A nanobody on the strand face of a DUF1934 domain protein

The most distinctive residue on this face of the target is a glutamate, an acid lying among strands lined largely with apolar side chains. A binder must answer its charge while covering the greasy surface around it. The target was a DUF1934 domain-containing protein from Sporolactobacillaceae, and the binder was a nanobody of 125 residues. No measured affinities stand behind the labels of better or worse binding used here; structures and outcomes alike were computed.

Target sequence: MNNVNRSYTDKQAADFQQPVMIHLISKVMRPDGPTEEMELYTDGVLYKKGAVFYLRYREEVKDIGPVDHTIKIQDGEGMILRKGPVAMRQPLKAGASTEGTYETPLGMMRTLTETDRCHVRWHEEQGCGHIDLGYHLYLQGQDVGWFHLNFQLKKAH

Starting nanobody: QVQLVESGGGSVQAGGSLRLSCAASGYTGDIRIFGWFRQAPGKEREGVAALYRRSGATYYADSVKGRFTVSLDNAKNTVYLQMNSLKPEDTALYYCAAFTPIFSGSGLLVIRIYWGQGTQVTVSA

Here is the predicted structure of the unmutated complex.
């Protein structure tokens, strides 16, 4: 393929699949409790297709089992998808409210997400980047709390 | 952190009634939904009834609507299933469930479900 006019835009739009180390810092502010900060260090894969990034990783959730996470994200829009013993779909759109689902043995429960932050950045030359999600979550109309998830990503290999 | 103990199962003839109880103990303050489930031999576990603790809203499977009633005694942390007009097809092992929002080690919302051991209901023709 010989296309001189694509040198800048195609490099930034180039698709890839990259093993990454993940440092997730999560802050959760419950409506009736203190703000909690939690951390997860794990491995995953960052995939880029066009302007859209996908981060995939597995979390061992105590007493629940392994949950597979996919974070689909571009600036201003995203999707949290979980599969396994916990199954949910949570769309995110900055400045808006979006409806998602949480599967239970009683059927699908509705989530409502009010998103204020939904950013992704990858620095190709440095092999690092971040995903920054901030939102207020409701489950079946009940206030769950405010969430700030900050994924620090570094190229693994 | 939550234990559930069901009681009140037994044998009854078709058209009869039984009342199941489920006593919750441990860290019960965060329970948001109580549910009743059943599993007949060779079938998958199915939801029967649920009660949303804060609103008092209830849910029933179509197969039991009008015959079963779920209720809660908050003081005793005990949920009940009143089963009337029982049919042979209601024969199953009945389980109590408690739905509790928790956060994983990463801080993501997880609805944890605690299960009881079950109580047998047998309805003879």
């Amino acid at each position: 393929m010989n296309n001189v006019n694509r040198s800048y835009t195609d490099k930034q739009a180039a698709d890839f699949q990259q093993p990454v180390m993940i440092h997730l810092i999560s802050k959760v502010m419950r409506p009736d409790g203190p703000t909690e900060e939690m951390e997860l260090y794990t491995d995953g894969v960052l995939y880029k297709k066009g302007a859209v990034f996908y981060l995939r990783y597995r979390e061992e959730v105590k007493d629940i089992g392994p949950v597979d996470h996919t974070i689909k994200i571009q600036d201003g829009e995203g999707m949290i998808l979980r599969k396994g013993p916990v199954a949910m779909r949570q769309p995110l759109k900055a400045g808006a409210s979006t409806e998602g689902t949480y599967e239970t043995p009683l059927g699908m429960m509705r989530t409502l997400t009010e998103t204020d932050r939904c950013h992704v950045r990858w620095h190709e030359e440095q092999g690092c980047g971040h995903i920054d999600l901030g939102y207020h979550l409701y489950l079946q109309g009940q206030d769950v709390g405010w969430f700030h998830l900050n994924f620090q990503l570094k190229k693994a290999h | 952190q939550v234990q559930l103990v069901e009681s009140g199962g037994g044998s009854v003839q078709a058209g009869g009634s039984l009342r199941l109880s489920c006593a919750a103990s441990g860290y019960t303050g965060d329970i948001r939904i109580f549910g009743w489930f059943r599993q007949a031999p060779g079938k998958e576990r199915e939801g029967v009834a649920a009660l949303y603790r804060r609103s008092g809203a209830t849910y029933y499977a179509d197969s039991v609507k009008g015959r079963f009633t779920v209720s809660l005694d908050n003081a005793k942390n005990t949920v009940y299933l009143q089963m009337n007009s029982l049919k042979p097809e209601d024969t199953a092992l009945y389980y109590c469930a408690a739905f509790t929002p928790i956060f994983s080690g990463s801080g993501l919302l997880v609805i944890r479900i605690y299960w009881g051991q079950g109580t047998q209901v047998t309805v003879s023709a």

Numbering is sequential along each chain, not an antibody scheme. The glutamate is the target's E59. In the starting model, S104 and S106 of the binder's CDR3 both hydrogen-bonded to it. Around them, binder F103 lay against the target's V28, R30, V144 and F147, and binder L109 against its L137 and V144. Binder F37, A50 and F99 covered a target loop at T104, P105 and L106. Each design below was built on the template, meaning the best design so far by prediction.

The first design carried L108E, in CDR3. The complex with the target was predicted to be far less stable than the template, which was kept. L108 had rested on the target's R82, whereas E108 could not be placed with confidence. Opposite charges might have been expected to suit each other, so the contacts do not explain the loss; perhaps a charged side chain was poorly accommodated where an apolar one had been.

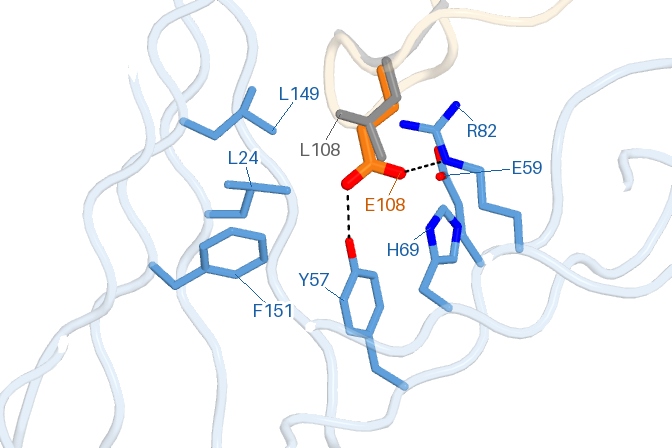
Close-up of L108E, with the old side chain in gray, the new one in orange and target residues in blue, including Y57, E59, H69 and R82. The close-ups each come from a single predicted structure, whose polar contacts are dashed; only those that persist from model to model count as bonds in the text.

The next design joined two neighbouring CDR3 replacements, F103M/S104L. According to the prediction, the pair made the binder far worse at holding the target, and the template stood. F103 had covered V28, R30, V144 and F147 of the target, while S104 had hydrogen-bonded to E59 and touched V61. Neither new side chain had a reliable modelled position. Leucine cannot hydrogen-bond to E59 through its side chain, which may have contributed, but the two effects cannot be separated.

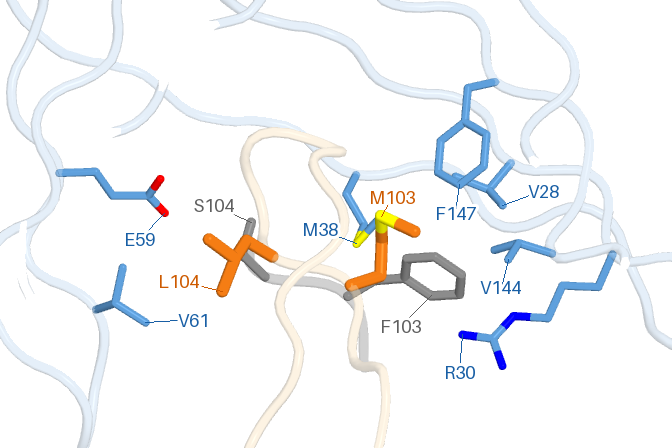
Close-up of F103M/S104L, with target residues V28, R30, M38, E59, V61, V144 and F147.

L109Y was then examined alone, and the predicted call was a large reduction in binding, so the template was unchanged. The backbone of residue 109 kept its hydrogen bond to the target's R82, and the side chain still met V144, but it exchanged L137 for F147. Elsewhere, binder I102 gained the target's I64 and binder I33 lost its M109. The likeliest reason is size and polarity: tyrosine is bulkier than leucine and brings a hydroxyl into a largely apolar patch.

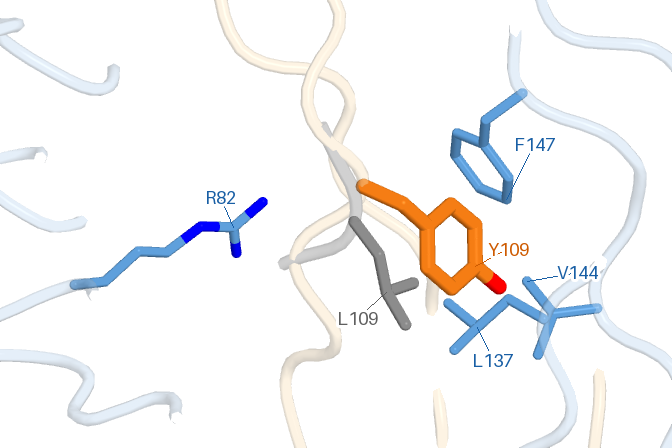
Close-up of L109Y, with target residues R82, L137, V144 and F147.

Carrying S106L/L108F, the complex was predicted to be far less stable than the template, and neither replacement was kept. S106 had hydrogen-bonded to E59 through its side chain and to S26 and E59 through its backbone, and had also touched L40. L108 had rested on R82. Both new side chains lacked a dependable position in the model. Leucine at 106 gives up the side-chain hydrogen bond to E59, a plausible part of the loss, though the pair leaves the shares unknown.

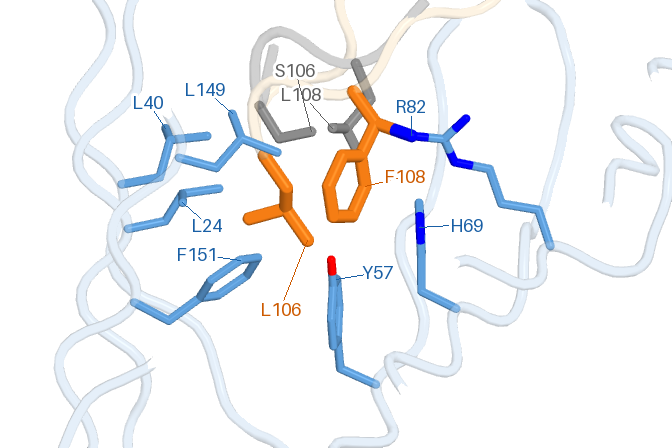
Close-up of S106L/L108F, with target residues including L40, Y57, H69 and R82.

The following design paired Y52L in CDR2 with S104F in CDR3. According to the prediction, it was worse at holding the target, and the template remained. L52 moved from the target's Q140 to its Q142. F104 kept V61 and added I64, but lost the hydrogen bond to E59. New salt bridges formed from binder D30 to target R30 and from binder R54 to target D32, and the backbone of binder G107 bonded to S26. Against these, binder I33 lost M109, F37 lost P105 and A50 lost L106. The missing partner for E59 may have outweighed the gains, though Y52L could also be responsible.

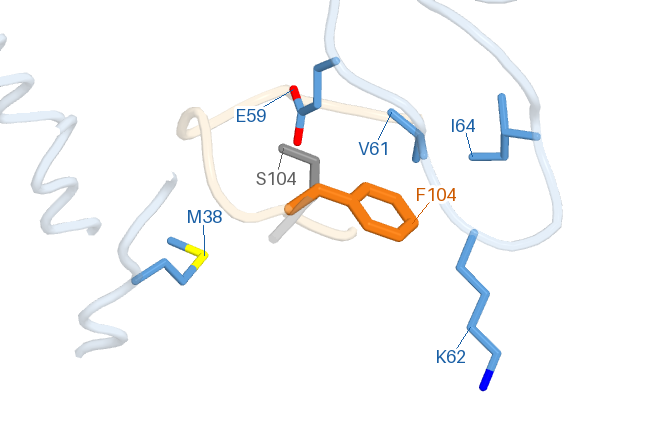
Close-up of S104F from the Y52L/S104F design, with target residues M38, E59, V61, K62 and I64.

L108A returned to a position already tried, this time alone. The predicted call was enhanced binding, and the replacement was carried forward into the template. A108 still touched R82. Binder R54 now formed a salt bridge with target D32, F103 reached E36, and the backbone of L109 hydrogen-bonded to Y102; only the contact of binder I111 with L139 disappeared. A small, uncharged side chain may simply fit this place more easily than a large or charged one.

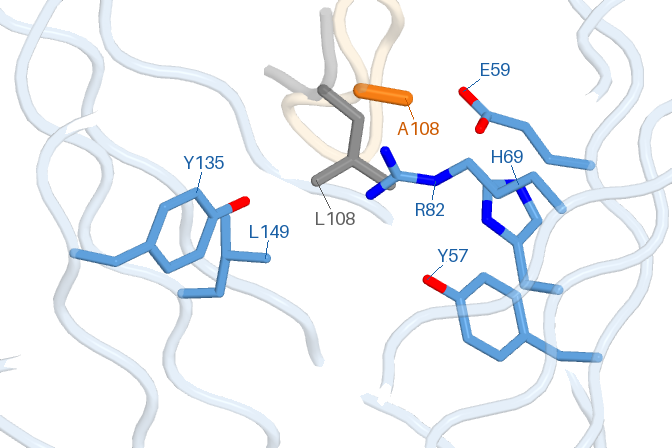
Close-up of L108A, with target residues Y57, E59, H69, R82, Y135 and L149.

Carrying G105N, the complex was predicted to be about as stable as the template, and the replacement was not adopted. The backbone of residue 105 held its hydrogen bond to E59 before and after, and the asparagine side chain added only packing against the target's L40. That modest change is consistent with a level result.

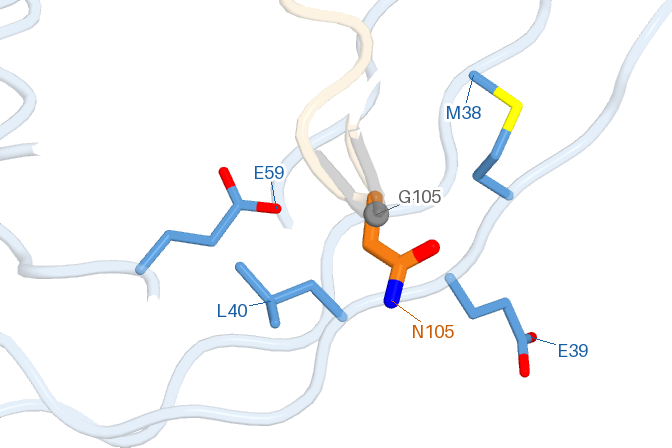
Close-up of G105N, with target residues M38, E39, L40 and E59.

F103L/I111D came next, and according to the prediction it made the binder worse at holding the target; the template was retained. F103 had covered V28, R30, E36, V144 and F147, while L103 met only V28 and M38. D111 kept the backbone hydrogen bond to Y102 and added one from its side chain, in place of isoleucine's packing there. Binder Y52 exchanged Q140 for M109, I102 gained I64, and L109 lost its packing on Y102. The smaller, non-aromatic residue at 103 probably covered less of the target, but the aspartate may also have cost something.

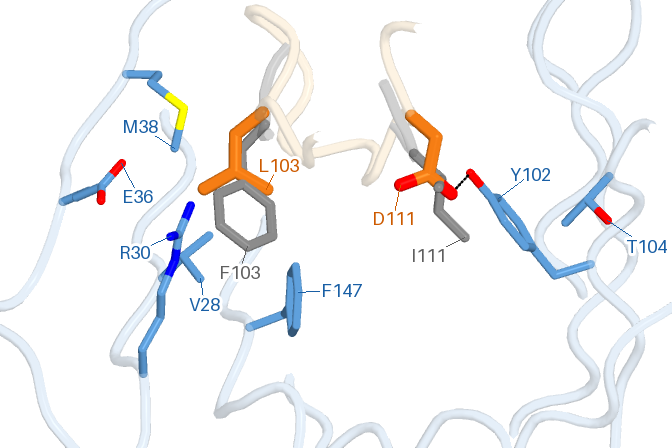
Close-up of F103L/I111D, with target residues including V28, R30, E36, Y102 and F147.

S104V/L109Y was then tried, and the predicted call was a large reduction in binding, so neither replacement was kept. V104 still touched V61 but lost the hydrogen bond to E59. Y109 lost its backbone bond to Y102 and its packing there, kept L137 and V144, and gained F147. Binder F103 gained M38 and I111 gained L139, while A50 lost L106. Valine cannot offer E59 a side-chain hydrogen bond, which may matter; L109Y had already been predicted to be harmful alone, on an earlier template.

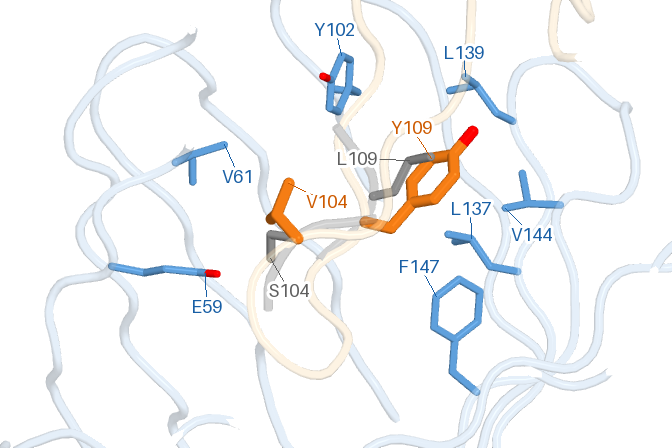
Close-up of S104V/L109Y, with target residues including E59, V61, Y102, L137 and V144.

Carrying L109I/R112Y, the complex was predicted to be less stable than the template, which stayed in place. I109 kept L137 and V144 but lost both the packing and the backbone hydrogen bond to Y102. R112 had formed a salt bridge with the target's D63; Y112 merely lay against D63 and I64. Losing the positive charge opposite D63 offers one reason, but the change at 109 may be as important.

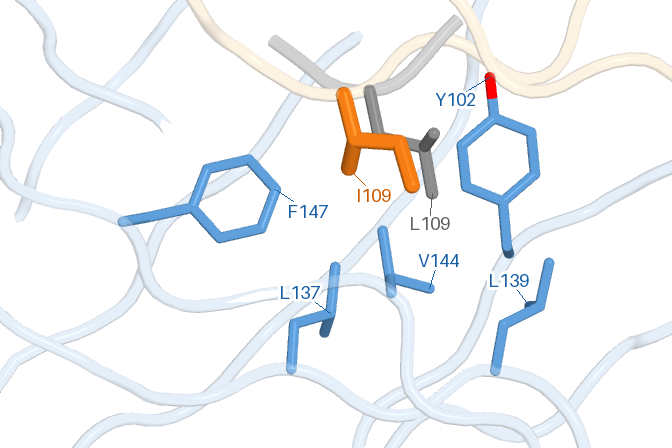
Close-up of L109I from the L109I/R112Y design, with target residues Y102, L137, L139, V144 and F147.

The next pair was D30T in CDR1 and F99S in CDR3. According to the prediction, it made the binder worse at holding the target, and it was set aside. D30 had formed a salt bridge with the target's R30, and F99 had covered its L106; T30 and S99 made no lasting contact. Binder I113 gained L106, but F37 lost P105 and A50 lost L106. An acid opposite R30 and an aromatic side chain over L106 were both given up, and their separate costs are unknown.

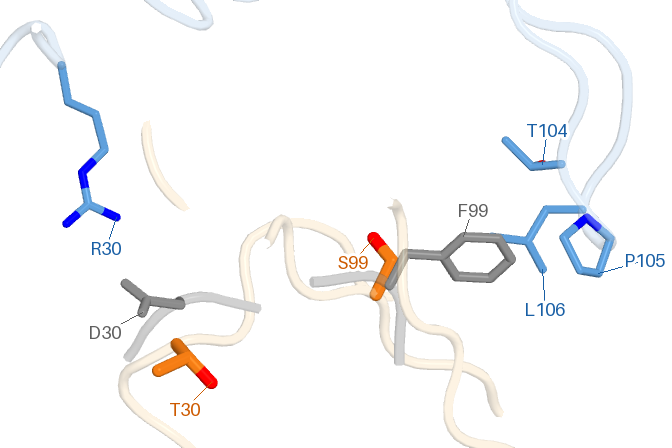
Close-up of D30T/F99S, with target residues R30, T104, P105 and L106.

Two CDR2 replacements, Y52F/R54K, were examined together. The predicted call was enhanced binding, and both entered the template. F52 gave up tyrosine's hydrogen bond to Q140 but covered Q142 as well as Q140. K54 lost arginine's salt bridge with target D32 and made only a fleeting contact with Q142. The wider packing of F52 may have helped, but the contacts do not fully account for the gain.

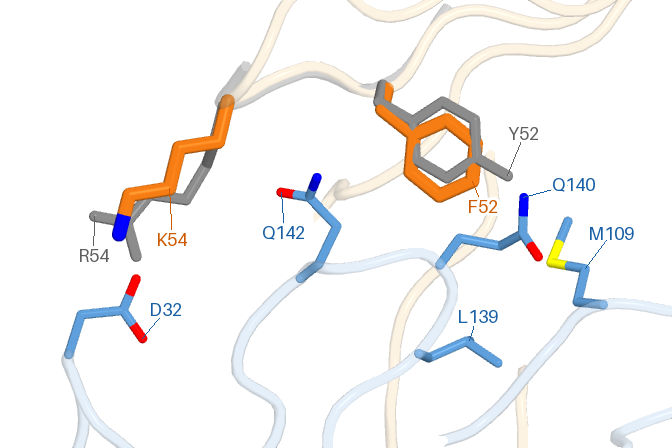
Close-up of Y52F/R54K, with target residues D32, M109, L139, Q140 and Q142.

Carrying L109V/V110T, the complex was predicted to be far less stable than the template, and the pair was dropped. V109 left Y102 and V144 for V61, H69 and R82, losing its backbone bond to Y102. T110 kept I64 but lost V86. The whole binder also shifted: its R32 gained Q142, F99 gained M109 and I102 gained I64, while F103 lost V28 and E36 and S104 lost V61. Valine is shorter than leucine and may have filled the patch less well, though V110T could share the blame.

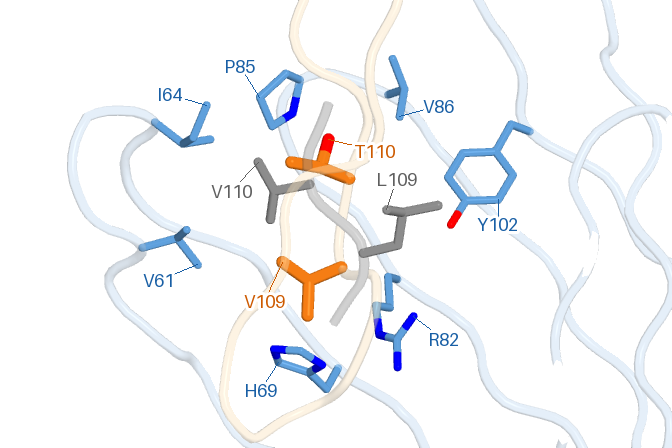
Close-up of L109V/V110T, with target residues including V61, H69, R82, V86 and Y102.

G105P/I111L followed in CDR3. According to the prediction, the pair made the binder better at holding the target, and it was carried forward. The backbone hydrogen bond of residue 105 passed from E59 to S26. L111 kept its packing on Y102, and added L139 and a backbone hydrogen bond to Y102. Binder F103 exchanged E36 for M38. The added apolar contact of L111 is a reasonable explanation, but proline's share cannot be isolated.

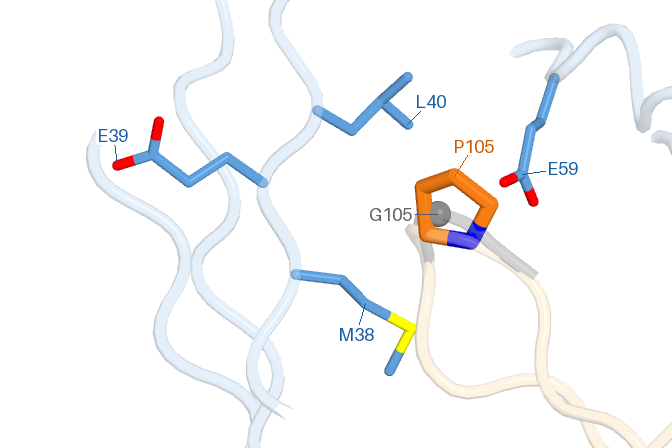
Close-up of G105P from the G105P/I111L design, with target residues M38, E39, L40 and E59.

R32L/F34M, in CDR1, was examined last. The predicted call was enhanced binding, and the pair was kept. R32 had formed a salt bridge with target D32 but also sat near the like charge of target R30; L32 instead lay against Q142. Residue 34 made no lasting contact either way. Binder F52 gained L139, and the side chain of S55 bonded to the backbone of Q140 and touched G141, while L111 lost L139. Relief from the repulsion at R30 may have outweighed the lost salt bridge.

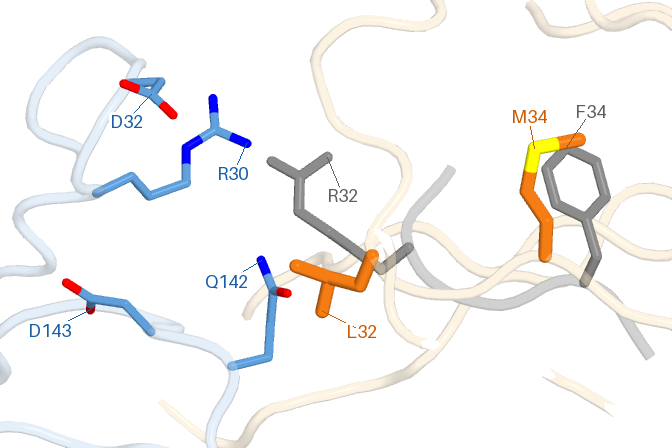
Close-up of R32L/F34M, with target residues R30, D32, Q142 and D143.

That design was the overall best, and its binding was predicted to be far better than the starting nanobody's. It carried R32L, F34M, Y52F, R54K, G105P, L108A and I111L.

Final nanobody: QVQLVESGGGSVQAGGSLRLSCAASGYTGDILIMGWFRQAPGKEREGVAALFRKSGATYYADSVKGRFTVSLDNAKNTVYLQMNSLKPEDTALYYCAAFTPIFSPSGALVLRIYWGQGTQVTVSA

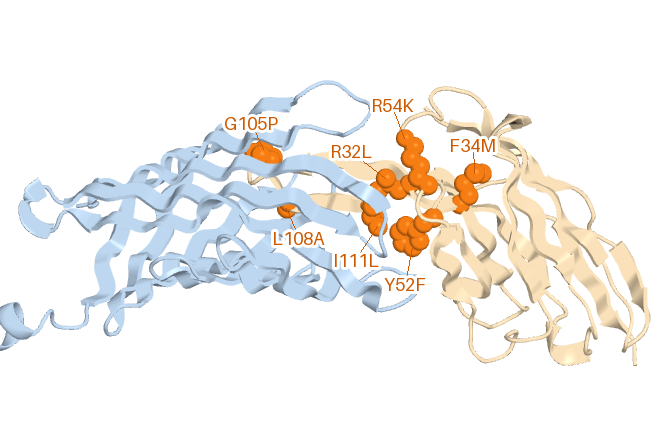
The whole final complex, with the target in pale blue, the binder in pale orange and the side chains that differ from the start as orange spheres.

The predictions favor a binder that answers E59 with small hydroxyl side chains at 104 and 106. Leucine, phenylalanine and valine at 104, and leucine at 106, all fell in losing pairs, so the case is consistent but not isolated. Position 109 favors leucine: tyrosine alone was predicted to be far worse, while isoleucine and valine lost only in company. Position 108 wants a small, uncharged residue; alanine alone helped and glutamate alone did marked harm. Phenylalanine at 103 appears worth keeping for its broad apolar and aromatic cover, since methionine and leucine there both came in losing pairs.

At the edges, the predictions favor phenylalanine at 52 and leucine at 111, again from pairs. An acid at 30 suits the target's R30, and an aromatic residue at 99 covers L106, though these were removed together. In the final model K54 did form a salt bridge with target D32, so a positive charge fits there, whereas at 32 an apolar side chain seems preferable to one that crowds R30. Position 105 tolerated asparagine and accepted proline within a favorable pair. What to avoid, on this evidence, is leaving E59 without its hydrogen bonds, placing bulk at 109 or charge at 108, and trading broad apolar cover for smaller side chains at 103.